# Side-chain swaps in a minibinder against an Mga helix-turn-helix protein

The target was the Mga helix-turn-helix domain-containing protein from Lacticaseibacillus saniviri.

Target sequence: MLFEETFLEKADLQKFQMFRILKASGTGIMTVNDLSNEMNISYQQGYNICRELLADLETMSDLPIKTIRKQLMQLRNFDISVDEYRLHLLEDAIQFQFLDYLVQGNIPSVDRFCQERFISRSTLLRKTVPLRDLLAKYHLKLSLTKAEIQGDEKQVRLFLFAFY

Starting binder sequence: MSKERRRKKAYKKASRFLEKLNNGDLSSLSSRSFYRIVKVMKEFYGDDSEEVKEQSSAMRKLKKNGKKEDIEELKKLVKKFIKFLESL

The two are predicted to dock like this:
């Protein structure tokens, strides 16, 4: 699972970090100010991250957001695990989606992928730099032109096996 | 996941997207949020439905032009989807 964390963009990593702090063993109420100090960020940044975190958790839970906030920040007993939230974030990550699209896609098209996600090809290129760096460790190349992972077929299979 | 649970989650996601439109929080109206709402709409309207095509077109227009009228159009479409979910 460590490789999957490299796919998360800064905003998602910050939400994940905040969630881990709140799920860590400990007692007492954690405020946005406490979280911001722990994370070395401004109060406004912490407020925004917390708001987005709670919204994510609301879509993952049957509980109302006020109940989620109480259980997570006051009672410290909210029952969605760190691993469950990590998977939720990864499934929404553009790099993970693109890798999955290339592997499982029937006649993959970078233009169609970008169109469906409301991004440009240049944005996709920029956002997939961490994936390209990871693939390079396996001597593999990501080709947007051909919509494929290029390199030695045995290395491709090893990468996909370790990853999936 | 049951259809009822999927409908309830879709309702929450659509309501959150609508809240972002109402509050004018344009920085959170990212390409990811556009993809998420379309993906949810496809699940219930159908991938090739006119409703999904209309939503996608409206979001591209907002992204290109950024006008208040474009936001209001999206609010109408998302409210229509929410009413559709309530009717199920």
């Amino acid at each position: 699972m460590l490789f999957e964390e490299t796919f998360l963009e800064k905003a998602d990593l910050q939400k994940f970090q905040m969630f881990r702090i709140l799920k860590a063993s400990g007692t007492g109420i954690m405020t946005v100010n406490d979280l911001s100090n722990e994370m070395n960020i401004s109060y406004q940044q912490g407020y925004n991250i917390c708001r987005e975190l709670l919204a994510d958790l609301e879509t993952m839970s049957d509980l109302p957001i006020k109940t989620i906030r109480k259980q997570l920040m006051q009672l410290r007993n909210f029952d969605i695990s760190v691993d469950e939230y990590r998977l939720h974030l990864l499934e929404d990550a553009i790099q993970f989606q693109f890798l999955d699209y290339l592997v499982q896609g029937n006649i993959p098209s970078v233009d169609r992928f970008c169109q469906e996600r409301f991004i440009s090809r240049s944005t996709l290129l920029r956002k997939t730099v961490p994936l390209r760096d990871l693939l390079a460790k396996y001597h593999l190349k990501l080709s947007l032109t051909k919509a494929e992972i290029q390199g030695d077929e045995k290395q491709v299979r090893l990468f996909l096996f370790a990853f999936y | 996941m049951s259809k009822e649970r999927r409908r309830k989650k879709a309702y929450k996601k659509a309501s959150r997207f609508l809240e972002k439109l109402n509050n004018g929080d344009l920085s959170s109206l990212s390409s990811r949020s556009f993809y998420r709402i379309v993906k949810v709409m496809k699940e219930f309207y159908g991938d090739d439905s006119e409703e999904v095509k209309e939503q996608s077109s409206a979001m591209r227009k907002l992204k290109k032009n950024g006008k208040k009228e474009d936001i209001e159009e999206l609010k109408k479409l998302v409210k229509k989807f929410i009413k559709f979910l309530e009717s199920l």

All structures and binding effects described here were computed, and only experiments could confirm them.

1. Carrying S to I at position 31, the binder was predicted to bind far worse than the starting design. This serine, in the binder's second helix, had rested against target F118 and hydrogen-bonded to its backbone. Isoleucine is bulkier and has no hydroxyl, so it may have both removed the bond and crowded the site. The variant could not be placed reliably on the target, and the starting design remained the current lead.

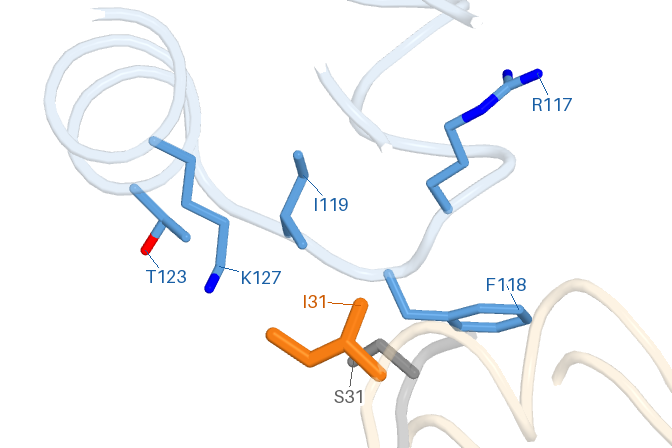
The swap of S to I at binder position 31, with the old side chain in gray, the new one in orange, and target residues including R117, F118 and I119 in blue. These views use one predicted model apiece and draw its polar contacts as dashes; only those that persist from model to model count as bonds in the text.

2. For R to Q at position 16 with V to M at position 38, the model expected binding to rise. In the first helix, binder R16 had formed salt bridges with target E52 and D56, whereas glutamine hydrogen-bonded to target E58 and the backbone of A55. In the second helix, methionine kept valine's contact with target F118, perhaps fitting the ring better with its longer, flexible chain. Neither swap was tested alone, and both entered the current lead.

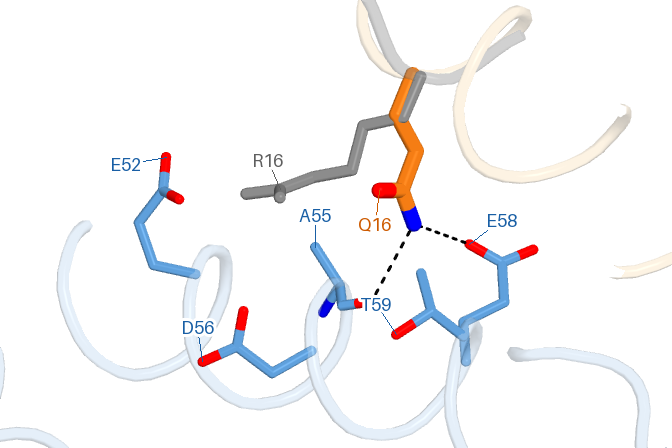
R to Q at binder position 16, with target E52, A55, D56 and E58.

3. Swapping K to E at position 12, E to L at position 19 and K to M at position 63 gave a large predicted impairment. Binder K12 had hydrogen-bonded to the target backbone at E58 and S61. Glutamate made no lasting contact, plausibly because target E58 repelled it. Binder L19 lost a faint contact with target R51, while binder M63 lay against target F118 without lysine's bond to that backbone. Binder S31 lost its bond there too, and the variant was dropped.

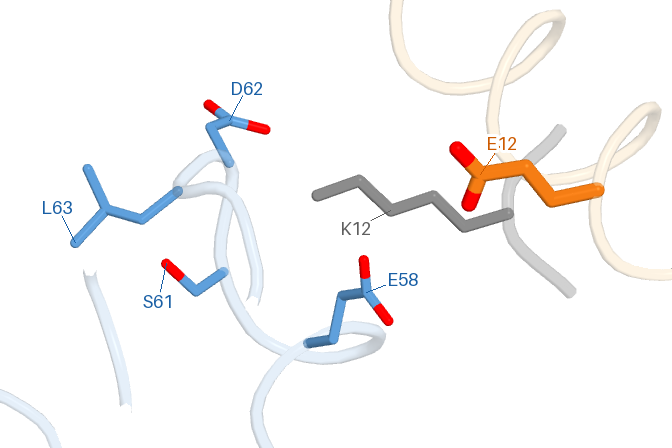
K to E at binder position 12, with target E58, S61 and D62.

4. As for Q to R at position 16 with K to S at position 67, the binder ended up with weaker computed binding than the current lead. Arginine recovered its salt bridges to target E52 and D56 but gave up glutamine's hydrogen bonds to target A55 and E58. Binder position 67, in a loop, had no stable contact with either side chain, which made position 16 the likelier cause. Neither swap was kept.

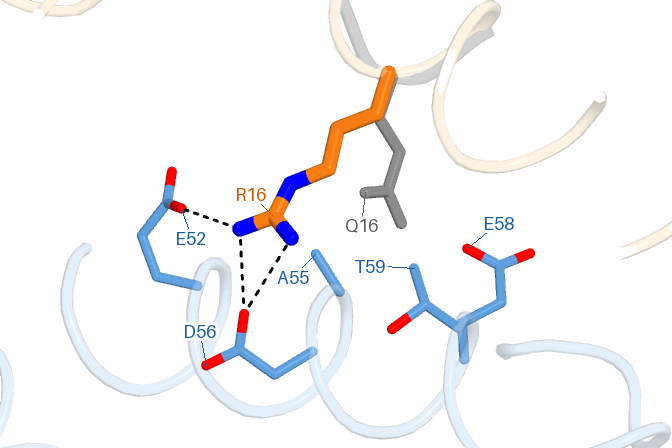
Q to R at binder position 16, with target E52, A55, D56 and E58.

5. After Q to N at position 16, F to L at position 34 and R to L at position 60, predicted binding was sharply reduced. Asparagine, a carbon shorter than glutamine, no longer held the target. Both leucines touched target F118, but binder L60, in the third helix, could not replace arginine's hydrogen bond to the backbone of target Q115. Binder K12 and K63 also lost their bonds to the target backbone, although K12 gained a salt bridge with target E58. The current lead stood.

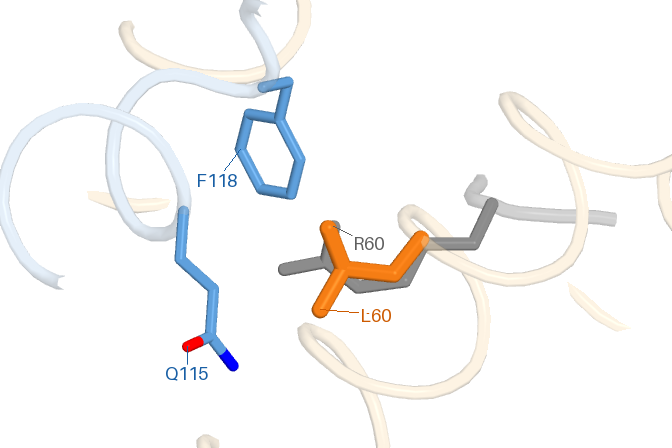
R to L at binder position 60, with target Q115 and F118.

6. Carrying E to Q at position 19, K to H at position 20 and R to I at position 32, the binder was modelled as binding far worse than the current lead. Binder R32 had formed salt bridges with target D12 and D92, an acidic pair that isoleucine left unengaged, and this was probably costly. Binder Q19 only grazed target R51, and binder H20 gained a hydrogen bond to target E52, while binder Q16 lost its hydrogen bonds. The swaps were discarded.

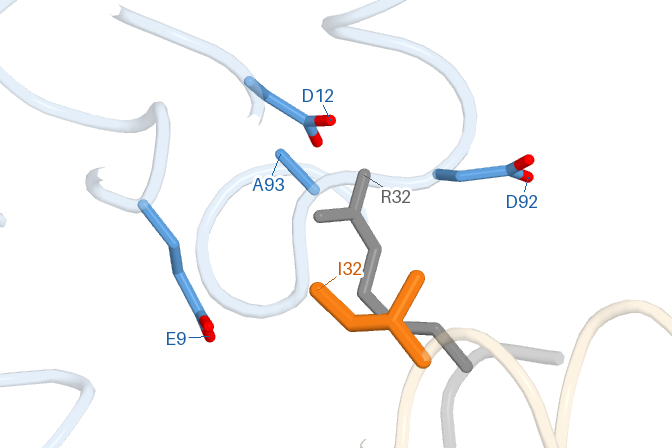
R to I at binder position 32, with target E9, D12 and D92.

7. For Q to K at position 16 with F to Y at position 34, the model expected binding to fall steeply. Lysine merely brushed target A55, E58 and T59, so its positive charge did not appear to make up for glutamine's hydrogen bonds. Tyrosine preserved the aromatic contact with target F118. Any cost of its added hydroxyl could not be separated from that of the lysine, and neither was retained.

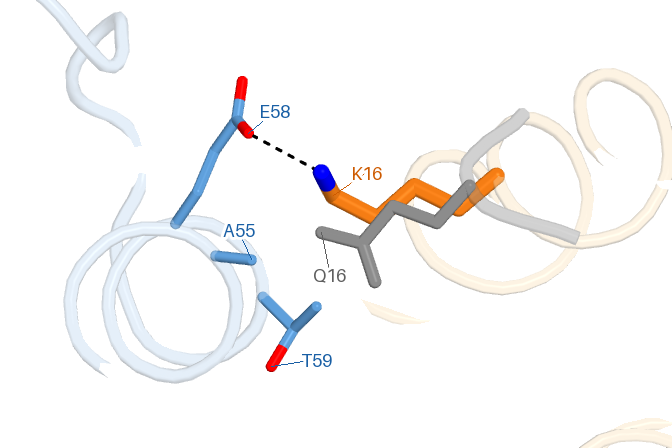
Q to K at binder position 16, with target A55, E58 and T59.

8. Swapping Y to W at position 35 and R to N at position 36 was a probable wash in predicted binding. Tryptophan lost tyrosine's hydrogen bond to target R117 but lay across both E116 and R117. Asparagine replaced the salt bridge to target D92 with a hydrogen bond. Both second-helix positions thus seemed to tolerate a different way of holding the same partners, though opposing effects could have cancelled. The current lead was unchanged.

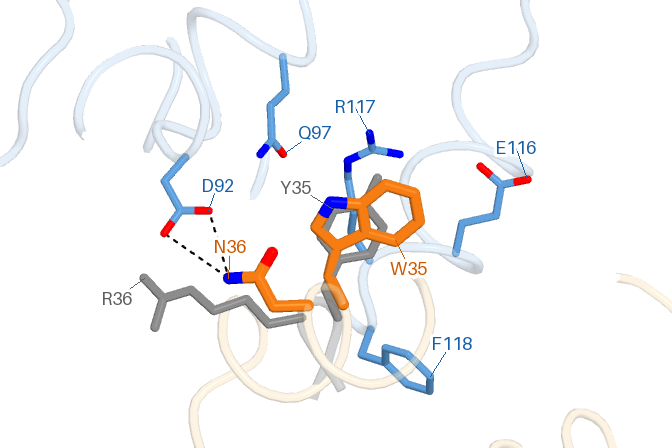
Y to W at binder position 35 and R to N at position 36, with target D92, E116 and R117.

9. As for F to L at position 34, the binder ended up binding worse in the prediction. Leucine still met target F118, but binder K63 lost its hydrogen bond to that residue's backbone. Elsewhere, target E52 gained a salt bridge with binder K20 but also came near the like-charged binder D25. This lone swap suggested that an aromatic ring suited target F118 better than a smaller aliphatic group, and phenylalanine stayed.

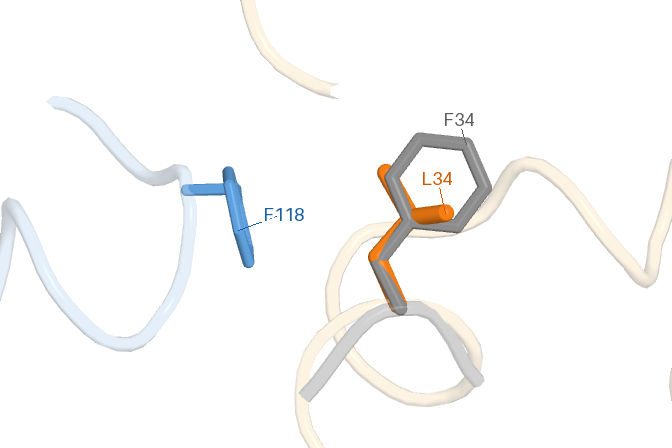
F to L at binder position 34, with target F118.

10. After E to P at position 19, computed binding to the target was reduced. Glutamate had made only glancing contact with target R51, so little was lost directly. Proline lacks the backbone amide hydrogen that a helix relies on and may have distorted the binder's first helix. Farther away, binder K63 leaned on target F118 instead of bonding to its backbone. The swap was not kept.

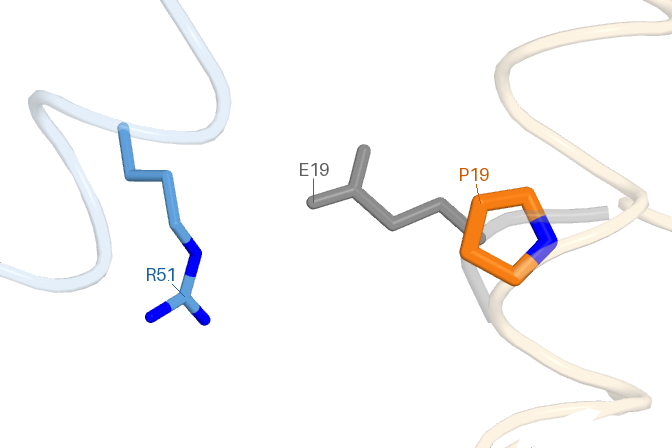
E to P at binder position 19, with target R51.

11. Carrying F to Q at position 34, the binder was predicted to bind worse than the current lead. Glutamine remained against target F118, but a polar amide is probably a poorer partner for that ring than phenylalanine. Binder R60 and K63 also lost their hydrogen bonds to the target backbone at Q115 and F118, suggesting that binder F34 helped seat the neighbouring third helix. Phenylalanine was again retained.

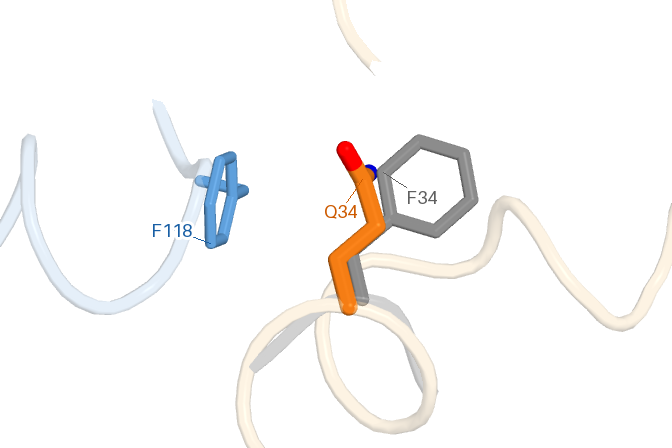
F to Q at binder position 34, with target F118.

12. For K to R at position 13, the model expected binding to hold. Arginine sat against target T59 as lysine had, consistent with an exchange between long, positive side chains. Small changes elsewhere ran both ways: binder R5 gained a hydrogen bond to the backbone of target M60, while binder R32 came close to the positively charged target K15. The current lead stayed in place.

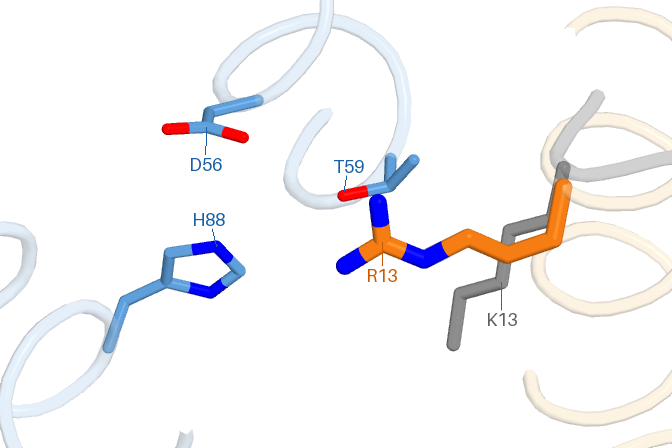
K to R at binder position 13, with target D56, T59 and H88.

13. Swapping K to L at position 12, Q to R at position 16 and I to E at position 71 left predicted binding about the same. Leucine kept contact with target E58 without lysine's backbone bonds. Binder R16 paired with target E52 but lay near the like charge of target R51, and binder E71, in the fourth helix, made no stable contact. New salt bridges from binder K20 and R32 to target E52 and E9, respectively, or the leucine itself, may have offset the loss of glutamine. The variant was not adopted.

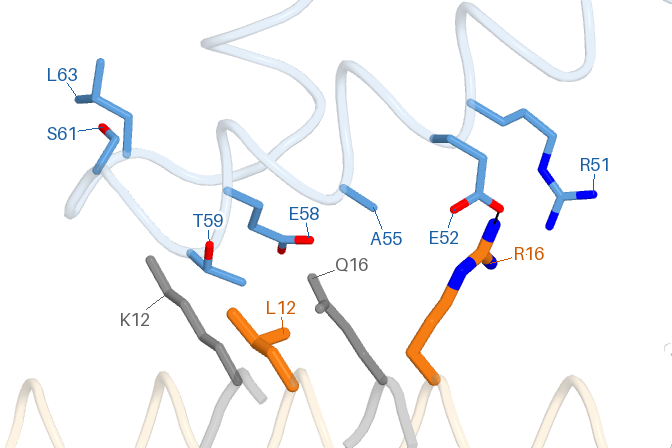
Q to R at binder position 16 and K to L at position 12, with target R51, E52, A55 and E58.

14. As for K to I at position 12, S to R at position 15 and R to H at position 36, the binder ended up with better computed binding. Isoleucine rested against target E58 without lysine's backbone bonds, and binder R15 formed a salt bridge to that same glutamate, where serine had made no lasting contact. Histidine held target D92 by a hydrogen bond in place of a salt bridge. Combining nonpolar contact and charge pairing at target E58 may have helped, but no swap was isolated. All three passed into the current lead.

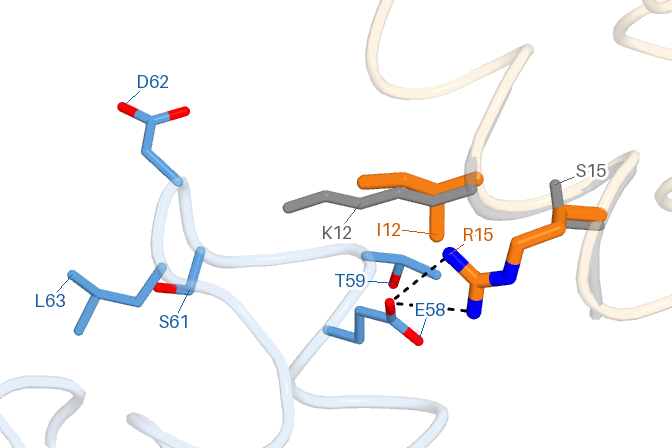
K to I at binder position 12 and S to R at position 15, with target E58, T59 and S61.

15. After R to I at position 5, R to Y at position 15 and R to Q at position 32, modelled binding was greatly reduced. The arginines had formed salt bridges with target D62, with E58, and with D12 and D92, respectively, and all were lost. Binder Q32 found hydrogen bonds to target Q97, R117 and the backbone of D92, while binder Q16 lost its own. Neutral contacts apparently could not replace the charge pairing across these acidic sites, and the variant was dropped.

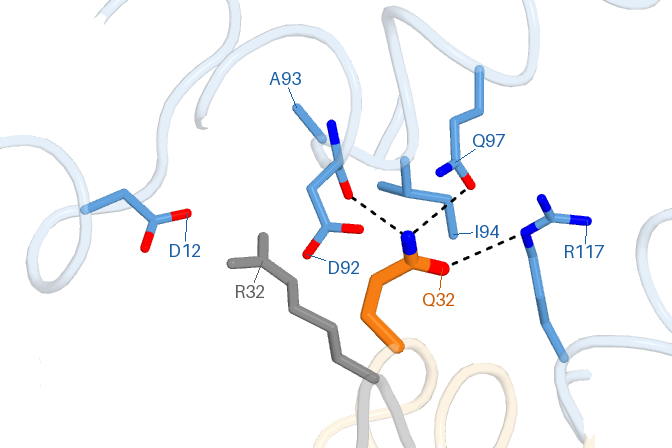
R to Q at binder position 32, with target D12, D92, Q97 and R117.

16. Carrying F to D at position 34 and R to M at position 60, the binder was expected to bind far worse than the current lead. Aspartate put a charge against the nonpolar ring of target F118, probably an unfavorable setting for it. Methionine kept neither arginine's contact with that ring nor its bond to the backbone of target Q115. Contacts along the binder's first helix also shifted, costing Q16 its hydrogen bonds. Neither swap was carried forward.

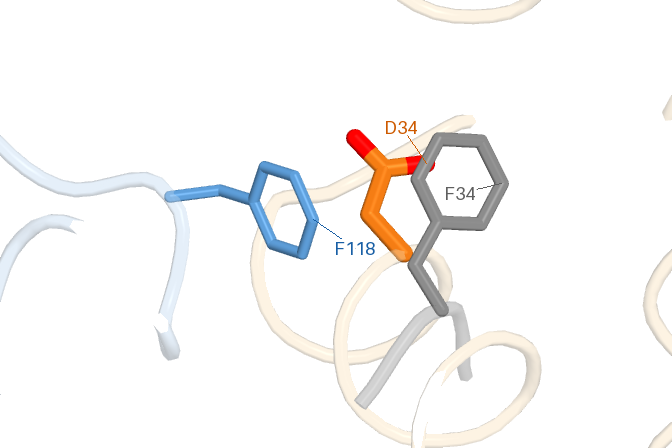
F to D at binder position 34, with target F118.

17. For K to I at position 13, the model expected binding to rise. Lysine had lain against target T59, whereas isoleucine only skimmed it, and no new interaction appeared elsewhere. The gain belonged to this swap alone, but the contacts did not explain it. The variant became the current lead.

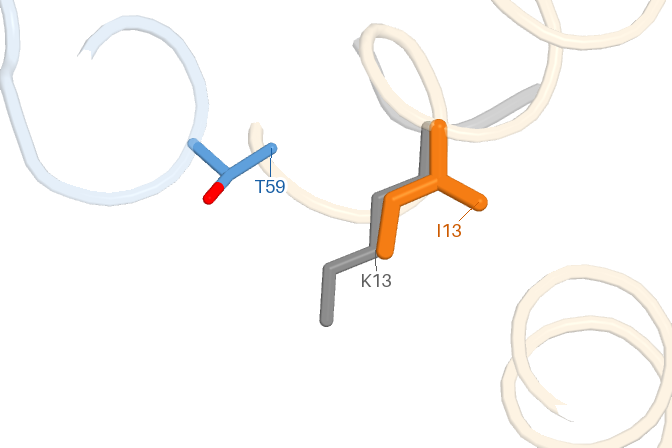
K to I at binder position 13, with target T59.

18. Swapping R to Y at position 5, Q to E at position 16 and H to Q at position 36 produced a large computed impairment. Tyrosine exchanged the salt bridge with target D62 for contact with T59 and a bond to its backbone. Binder E16 paired with target R51, giving up the hydrogen bonds to target A55 and E58, which a carboxylate cannot donate. Binder Q36 scarcely reached target D92, and binder R32 lost its salt bridge there. The swaps were rejected.

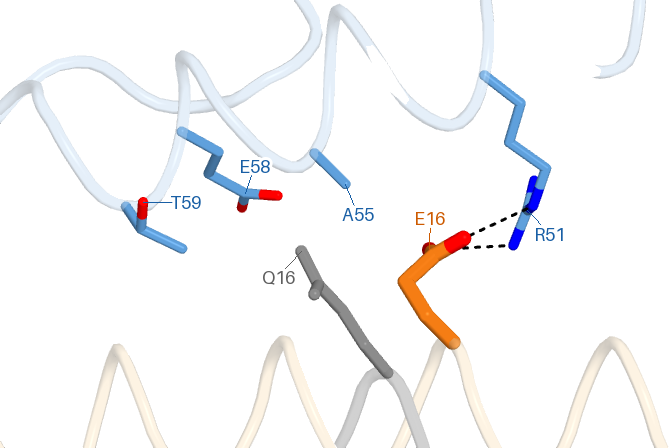
Q to E at binder position 16, with target R51, A55 and E58.

The best design overall was variant 17, which was predicted to bind far better than the starting design. It carried K to I at positions 12 and 13, S to R at position 15, R to Q at position 16, R to H at position 36 and V to M at position 38.

Final binder sequence: MSKERRRKKAYIIARQFLEKLNNGDLSSLSSRSFYHIMKVMKEFYGDDSEEVKEQSSAMRKLKKNGKKEDIEELKKLVKKFIKFLESL

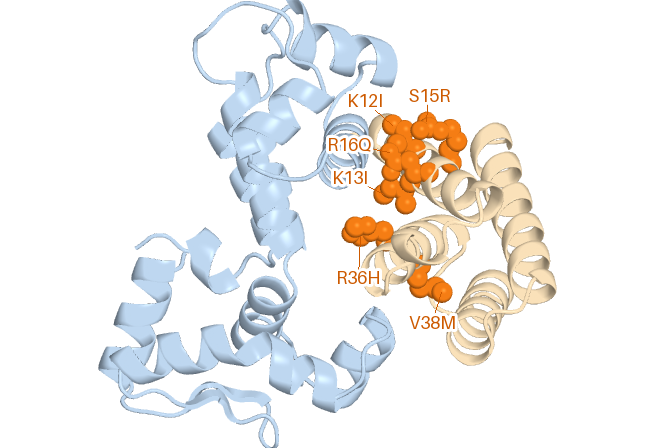
The whole final complex, with the target in pale blue, the binder in pale orange and the side chains that differ from the start as orange spheres.

Taken together, the predictions favored a binder that surrounded the target's loop residue F118 and hydrogen-bonded to the nearby backbone. Binder F34, M38 and M59 supplied nonpolar surface, with phenylalanine preferred over leucine or glutamine at position 34. A small hydroxyl-bearing serine at binder position 31 and the long donors R60 and K63 made the backbone bonds. Nearby, the predictions favored arginine at binder position 32, facing target D12 and D92. They tolerated either tyrosine or tryptophan at position 35 against target R117, and a neutral hydrogen-bonding side chain at position 36 against target D92.

Along the binder's first helix, the favored arrangement was glutamine at position 16, bonding to target A55 and E58, with isoleucine at 12 and arginine at 15 also meeting target E58. Binder R5 paired with target D62, and isoleucine was preferred at position 13 for reasons that remained unclear. Many of these preferences were inferred from combined swaps. Single swaps argued most directly against isoleucine at binder position 31, loss of the ring at 34 and proline at 19. The combined variants also argued against a negative charge at binder position 12, 16 or 34, and against removing the arginines at 5, 32 and 60.